Substitutions in an antibody Fv against a Bacillaceae IDEAL domain-containing protein

The starting design is an antibody Fv whose heavy chain (HC) and light chain (LC) sit together across the strands of an IDEAL domain-containing protein from Bacillaceae. All structures and binding outcomes here are computed predictions, and experiments might show something different.

Target sequence: MIGHYIAAESFEQPINCLCPGGGHSGLLSLQQGDIIEVLDNRKFTIARGWHYLIHINNHWFVYISEKDLEECSRKGQLLSPFDMDLEANYLQFKINEALDGGNESAFHLLTARLKELSGLKESLGNFVKYLPV

Starting Fv: VH: QVQLVQSGAELKKPGASVKLSCKASGYTFTDYWISWVKQATGQGLEWIGEIDPESGNTYYNEKFKGRATLTADKSTSTAYMELRSLRSEDSAVYFCARSLGGIGFGIWGTGTTVTVSS VL: DIQMTQSPSSLSASVGDRVTITCKASDHVDLTLAWYQQKPGQAPRLLISGATKLQTGVPSRFSGSGTGKDYTLTISSLQPEDFATYYCQQHMGQTVTFGGGTKVEIK

Here is the predicted structure of the unmutated complex.
């Protein structure tokens, strides 16, 4: 899980305190293009297991459970560089399929998505390349 | 040399709005976030919200959500805080402060006094 | 939101005393914990960031300690210029919360 991710869409993620009893909750608000660094800082709770410290846009620190982080990734809400490469390959295949079938509306939709994804990948690459020391 | 210069004192009536400014100099404005902090006379510090001047994204203390609006103008290196529907309990000194990386506010403006009286 | 409970709310001490101020967070705030000094009519001054990192120009008699949820600011030998109000602050979870403050008065 450690590494950089980008938010592929804007969404809100419930988060829970690491306090004894676990009665408090909060809301993590992410915008499309937000860059998340998952850090090697972890805390364990009996109630919810492992939690990772994340650093958002080199500014906000938040603890999020491993399960919630994995679910955001599984939903495609957070994309790693590898996830973006996999999706790009899938989109290229679907674009070729739309061309072969003469499906103009699918072609335009898929190429728009690939362009959006390319923008996100470029944004993440630039952020990592120019991070302050 | 790094400075946050805040606008002058404001006298307002209940129900009015106020827009405070915070002009940054001596550093790259879009490299840091701007937080706003309220301090009523003889009281503690209360965070209002924070803005990323690069993206324009804002984050608010829930108590001020819906009444406070944070904006930033990259071309003038100036952050703004607008507070609407003023009440007497909004009388306070309002600070802006520079923020990065969640490690504290190292640079503060001198504060703007807002007085709300009937 | 993460609550910050600061104690005591005020204290009186003599020059040369060791002063200890505590801050309890309702959740882990870790490296986002900061300490400020504020004198009347002035903006707050950042003393300590990352719970323990003394800021440039801050005298070495100031120190911070703690982890997780429990933090302490210590003034090892109180000086006349240390008469002020002190605040802790957290910057975790897309919110910022200050402690209620500790007013340090010289006897």
């Amino acid at each position: 899980m450690i590494g950089h991710y980008i938010a592929a869409e804007s969404f809100e993620q419930p988060i829970n305190c690491l306090c004894p009893g676990g009665g408090h909750s909060g809301l993590l608000s992410l915008q499309q293009g937000d860059i998340i660094e998952v850090l090697d800082n972890r805390k364990f709770t009996i109630a919810r297991g492992w939690h990772y410290l994340i650093h958002i846009n080199n500014h906000w620190f938040v603890y999020i459970s491993e399960k919630d982080l994995e679910e955001c990734s599984r939903k495609g809400q957070l994309l790693s560089p590898f996830d973006m490469d996999l999706e790009a390959n899938y989109l290229q295949f679907k674009i070729n399929e739309a061309l072969d079938g003469g499906n103009e509306s699918a072609f335009h939709l898929l190429t728009a998505r690939l362009k959006e994804l390319s923008g996100l990948k470029e944004s993440l690459g630039n952020f990592v390349k120019y991070l302050p020391v | 040399q790094v400075q946050l210069v805040q606008s002058g004192a404001e006298l307002k009536k209940p129900g009015a709005s106020v827009k405070l400014s915070c002009k940054a100099s001596g550093y790259t404005f879009t490299d840091y976030w701007i937080s706003w902090v309220k301090q009523a006379t003889g009281q503690g510090l209360e965070w209002i919200g924070e803005i990323d001047p690069e993206s324009g994204n804002t984050y608010y203390n829930e108590k001020f959500k819906g009444r406070a609006t944070l904006t930033a103008d990259k071309s003038t290196s100036t952050a703004y805080m607008e507070l609407r529907s003023l009440r007497s309990e909004d009388s306070a000194v309002y600070f802006c402060a520079r923020s990065l990386g969640g490690i504290g506010f190292g640079i503060w403006g001198t504060g703007t006094t807002v007085t709300v009286s009937s | 939101d993460i609550q910050m409970t600061q104690s005591p709310s005020s204290l009186s001490a003599s020059v040369g005393d060791r002063v200890t101020i505590t801050c309890k967070a309702s959740d882990h705030v870790d490296l986002t914990l900061a300490w400020y000094q504020q004198k009347p009519g002035q903006a707050p001054r950042l003393l300590i960031s990352g719970a323990t990192k003394l800021q440039t120009g801050v005298p070495s008699r100031f120190s911070g300690s703690g982890t997780g949820k429990d933090y302490t600011l210590t003034i090892s030998s109180l000086q006349p210029e240390d008469f002020a109000t002190y605040y802790c602050q957290q910057h975790m979870g897309q919110t910022v919360t200050f402690g209620g403050g500790t007013k340090v008065e010289i006897k």

Numbering is sequential along each chain. Antibody residues carry HC or LC, and unprefixed residues belong to the target.

The interface centres on the target strand from H59 to Y63. HC W33 and LC H91 lie against H59 and W60, while HC E50 hydrogen-bonds to H59. LC L31, LC T32 and LC M92 gather around F61. Backbone hydrogen bonds join HC G102 to H59 and LC G93 to F61. To one side, LC D30 pairs with K43 and hydrogen-bonds to Y63, and LC D27 reaches C17 and L18.

1. With M to L at LC position 92, predicted affinity decreases. Methionine spans L53, F61, V62 and Y63, whereas leucine reaches only F61. Both are hydrophobic, so this patch probably needs the reach and flexibility of the unbranched chain.

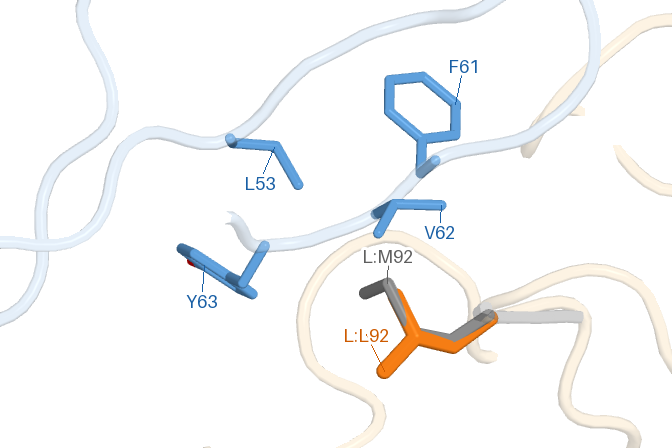
M to L at LC position 92, with the old side chain gray, the new one orange, and target L53, F61, V62 and Y63 blue. Here and below, any dashes link polar atoms that lie close in one sampled model; only those that persist from model to model count as bonds in the text.

2. Combining N to K at HC position 57 with D to N at LC position 30 gives a variant that underperforms in silico. The lysine turns a glancing contact with D34 into a salt bridge. LC N30 keeps the hydrogen bond to Y63 but loses the salt bridge to K43, which LC D27 takes over while releasing C17 and the L18 backbone. Either substitution could be responsible.

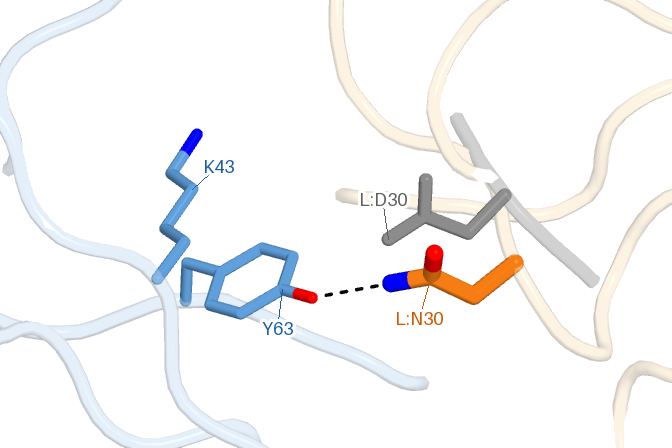
D to N at LC position 30, with target K43 and Y63.

3. Changing D to Y at LC position 27 has a negative predicted effect. The aspartate in CDR-L1 rests against C17 and L18 and hydrogen-bonds to the L18 backbone. Tyrosine cannot be placed reliably, so a poor fit for the bulky ring is only a guess.

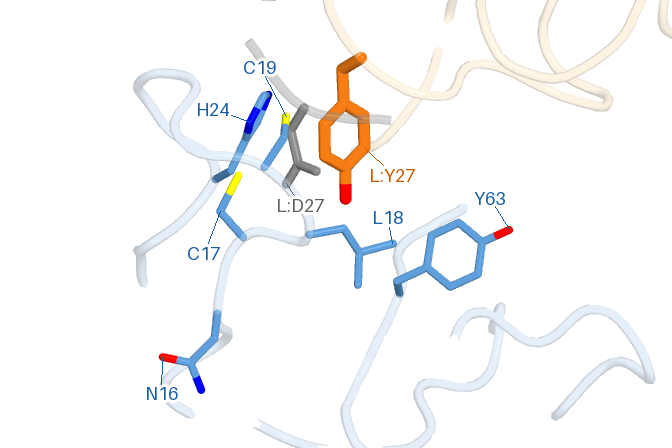
D to Y at LC position 27, with target residues including C17, L18 and C19.

4. The variant with S to H at HC position 99 is predicted to bind worse. This CDR-H3 serine only grazes H59, and the histidine's placement is uncertain, so the contacts do not explain the loss.

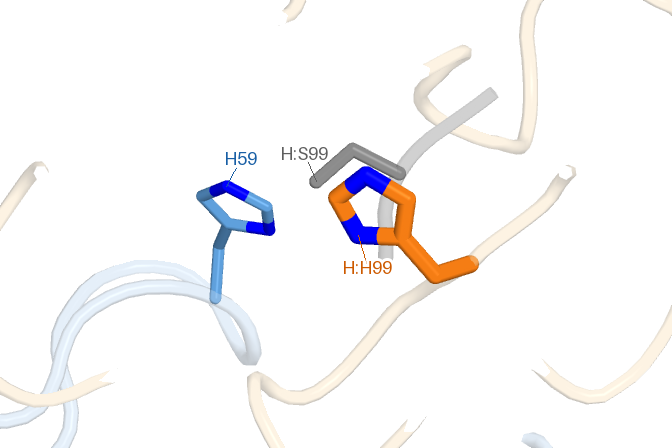
S to H at HC position 99, with target H59.

5. After G to I at LC position 93, the Fv is expected to be a weaker binder. The backbone hydrogen bond to F61 survives and isoleucine reaches I15, but LC M92 comes off L53 and LC D27 no longer rests on L18. Making room for a branched side chain may cost more than the new contact returns.

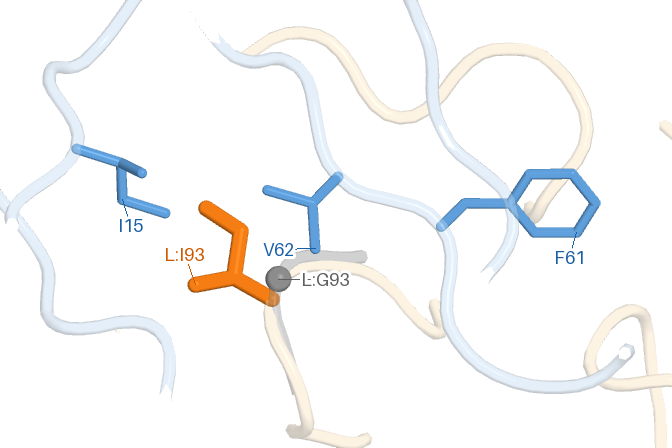
G to I at LC position 93, with target I15, F61 and V62.

6. With S to Y at HC position 99, predicted affinity decreases sharply. Serine sits at the edge of H59, while tyrosine has no dependable placement. Together with the histidine result, this suggests that rings fit poorly here.

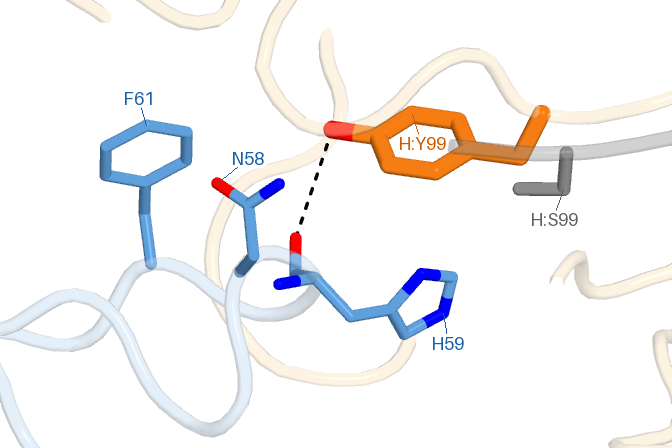
S to Y at HC position 99, with target N58, H59 and F61.

7. A variant carrying G to Q at HC position 101 and G to M at HC position 102 is predicted to bind far worse. HC G101 skims H55, N58, H59 and F61, and HC G102 bonds to the H59 backbone. Neither replacement can be located with confidence. The loop may need glycine's small size or backbone freedom at one or both positions.

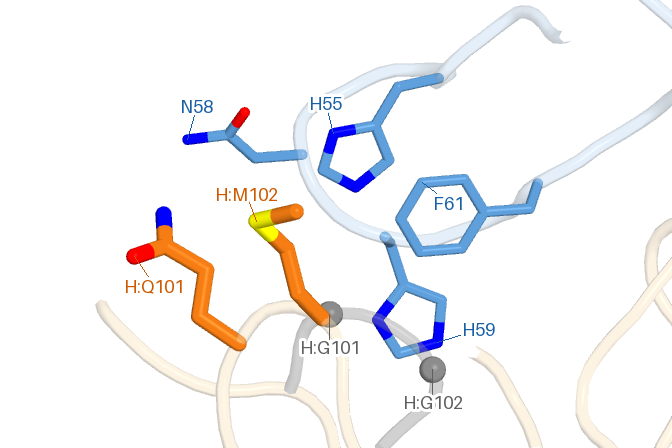
G to Q at HC position 101 and G to M at HC position 102, with target H55, N58, H59 and F61.

8. The substitution S to E at HC position 99 outperforms the starting design in silico and is carried forward. Like serine, glutamate hardly meets H59, but the Fv shifts on the target. HC Y32 gains P132, LC H28 gains Y63, and LC D27 trades C17 and the L18 backbone for a salt bridge with K43. HC W47 loses its contact with W60. The benefit appears to come from this reseating rather than from any direct glutamate contact.

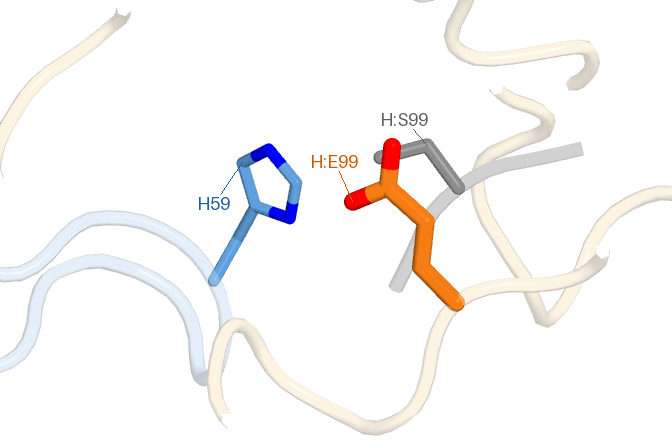
S to E at HC position 99, with target H59.

9. Adding I to R at HC position 103 increases predicted affinity, and this variant becomes the best design so far. Both side chains lie against F61, so the contacts leave the gain unexplained. Arginine's long stem may preserve the packing while its charged tip suits an aromatic neighbour or the solvent.

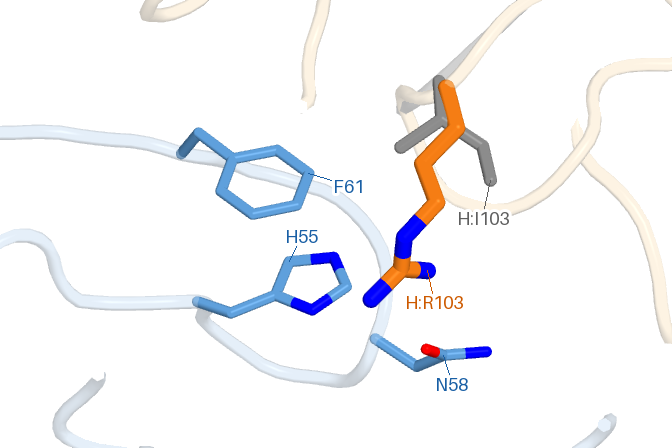
I to R at HC position 103, with target H55, N58 and F61.

10. Together, D to N at HC position 52 and Q to Y at LC position 94 have a positive predicted effect, and both are kept. HC position 52 has no persistent target contact before or after. Tyrosine takes over glutamine's place against W60, and HC E50 gains a hydrogen bond to that tryptophan. An aromatic partner plausibly suits W60, but neither substitution is tested alone.

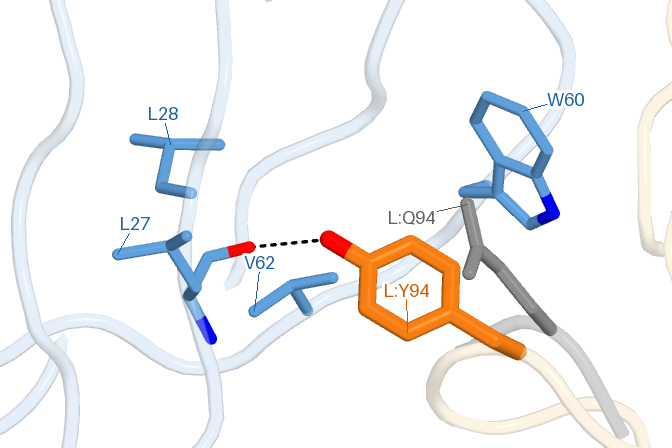
Q to Y at LC position 94, with target L27, L28, W60 and V62.

11. With R to H at HC position 103 and D to G at LC position 27, the Fv is expected to be a much weaker binder than the best design so far. Histidine retains the F61 contact, but glycine gives up the K43 salt bridge and merely brushes C19 and P20. LC D30 picks up K43 and loses its packing against Y63. Removing the aspartate is a plausible cause, though losing arginine may matter too.

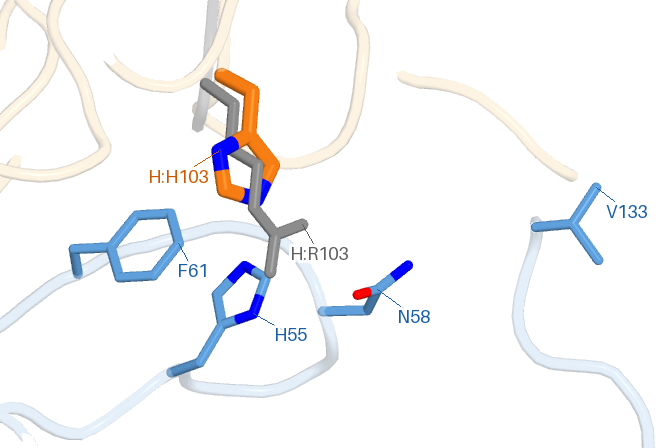
R to H at HC position 103, with target H55, N58, F61 and V133.

12. On its own, G to Q at HC position 102 underperforms in silico by a wide margin. The glycine now makes only light contact with H59 and F61, and the glutamine's position is uncertain. Glycine's value probably lies in the turn or close approach it allows CDR-H3.

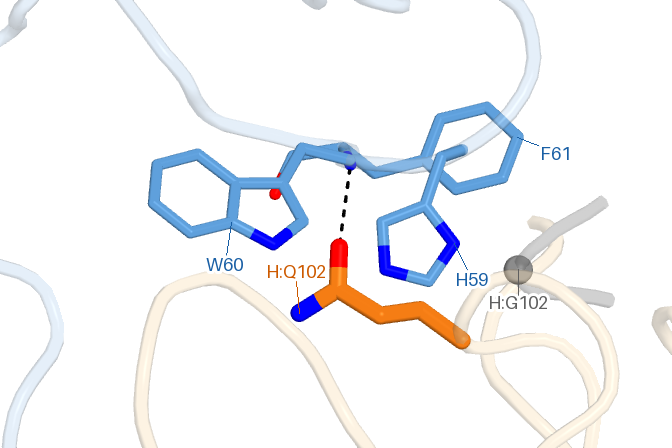
G to Q at HC position 102, with target H59, W60 and F61.

13. For L to T at LC position 31, the predicted effect is negative. Leucine sits against F61, whereas the shorter, more polar threonine scarcely reaches F61 or L53. This likely leaves the phenyl ring with less hydrophobic cover.

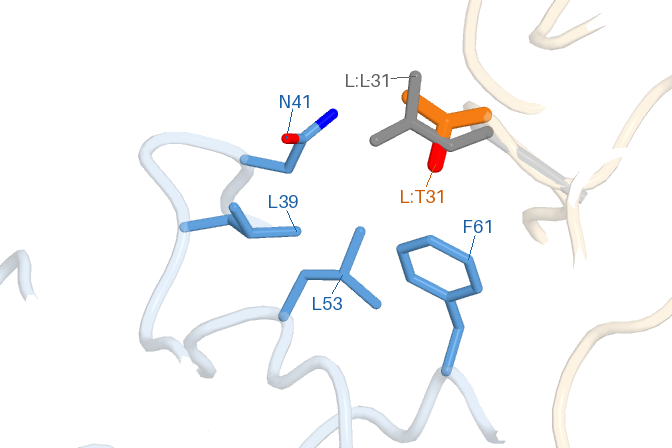
L to T at LC position 31, with target L39, N41, L53 and F61.

14. Changing G to R at HC position 101 leaves predicted affinity about the same, and the glycine is retained. Both residues make a backbone hydrogen bond to H55, and arginine adds contacts with N58 and P132 without evident benefit. Ordering a long, flexible chain may offset the extra packing.

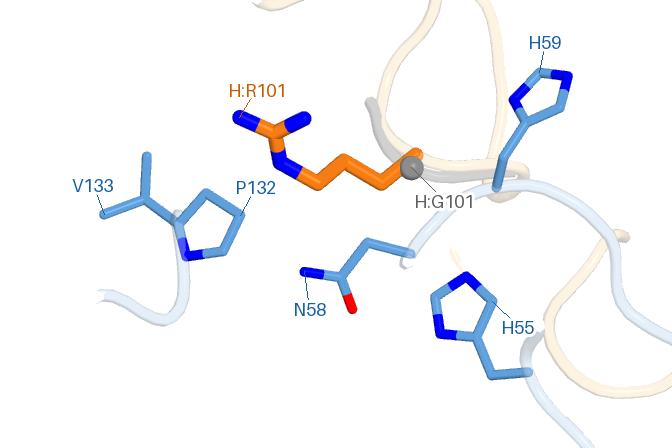
G to R at HC position 101, with target H55, N58, H59, P132 and V133.

15. The variant pairing G to S at HC position 102 with H to F at LC position 91 is predicted to bind much worse. Phenylalanine settles against F61, where histidine only skirts H59, W60 and F61, and the serine stays marginal to F61. HC R103 moves from F61 to H59, and LC L31 gains L53. The new ring may displace the arginine, but losing HC G102 could be enough to explain the result.

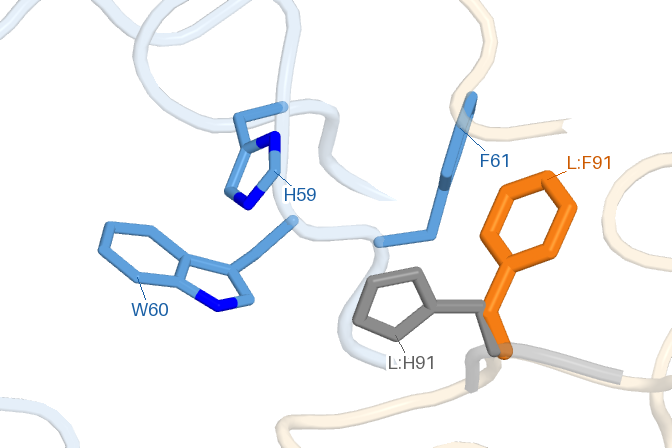
H to F at LC position 91, with target H59, W60 and F61.

16. When G to Q at HC position 102 accompanies Y to W at LC position 94, predicted affinity decreases steeply. Glutamine now lies against W60 and F61 and hydrogen-bonds to their backbone, while tryptophan keeps W60 and adds V62. However, HC E50 loses its hydrogen bonds to H59 and W60, and HC G101 loses its bond to H55. The new contacts seem a poor exchange for that network. Since the glutamine is already very costly alone, the tryptophan's own effect is unknown.

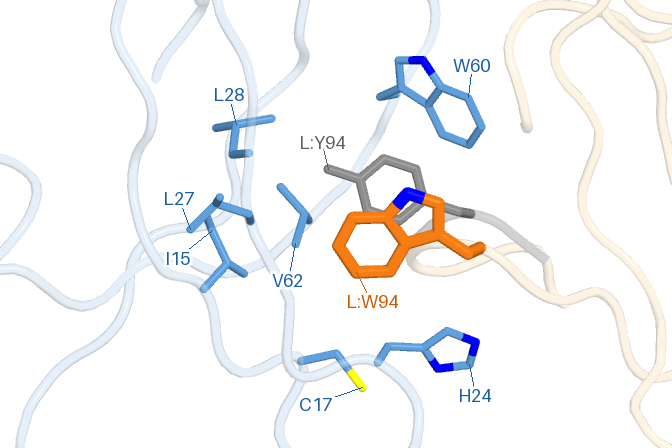
Y to W at LC position 94, with target residues including L28, W60 and V62.

17. With D to Q at LC position 27, the variant is expected to be a weaker binder. The neutral glutamine rests on C19 instead of pairing with K43, which suggests that the negative charge matters in this pose.

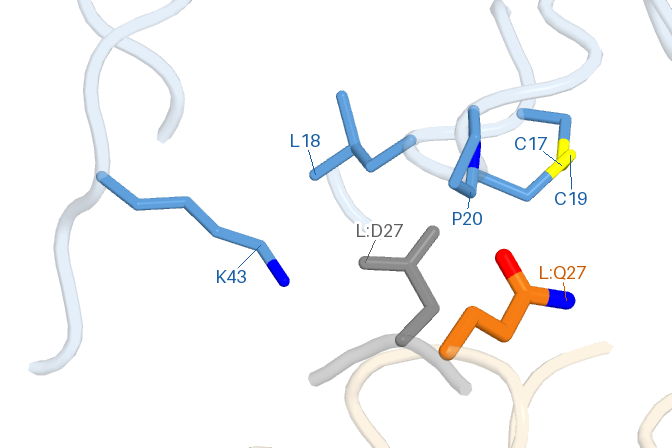
D to Q at LC position 27, with target C17, L18, C19, P20 and K43.

The best design overall is variant 10, which carries D to N at HC position 52, S to E at HC position 99, I to R at HC position 103 and Q to Y at LC position 94. It is predicted to bind far better than the starting Fv, and its interface is modelled with confidence.

Final Fv: VH: QVQLVQSGAELKKPGASVKLSCKASGYTFTDYWISWVKQATGQGLEWIGEINPESGNTYYNEKFKGRATLTADKSTSTAYMELRSLRSEDSAVYFCARELGGRGFGIWGTGTTVTVSS VL: DIQMTQSPSSLSASVGDRVTITCKASDHVDLTLAWYQQKPGQAPRLLISGATKLQTGVPSRFSGSGTGKDYTLTISSLQPEDFATYYCQQHMGYTVTFGGGTKVEIK

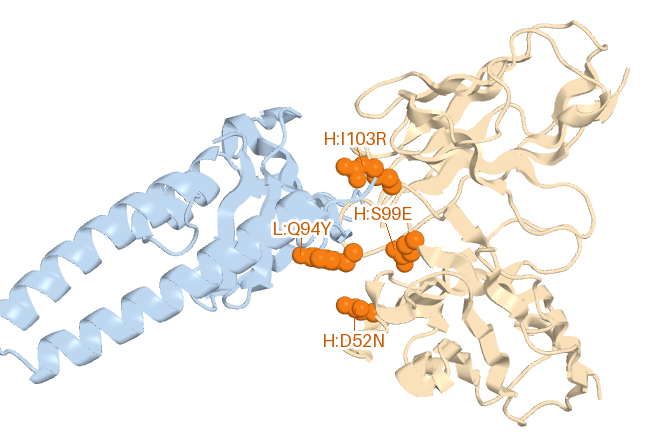
The final complex, with the target pale blue, the Fv pale orange and the side chains that differ from the start as orange spheres.

For this target, the predictions favor covering the aromatic strand while preserving the polar contacts around it. That means HC W33 and LC Y94 against W60, leucine at LC position 31 and arginine at HC position 103 against F61, and a flexible methionine at LC position 92 spanning L53, F61 and Y63. Acidic side chains supply polar anchors: HC E50 to H59 and W60, LC D27 to K43, and LC D30 to Y63. Glutamate is also favored at HC position 99, apparently through its effect on the pose.

The predictions also favor glycine at LC position 93, whose backbone bonds to F61, and especially at HC position 102, whereas HC position 101 tolerates arginine and keeps its bond to H55. They argue against rings at HC position 99, shorter side chains at LC positions 31 and 92, removing the charge at LC position 27, and adding contacts at the expense of the hydrogen bonds to H55, H59 and W60.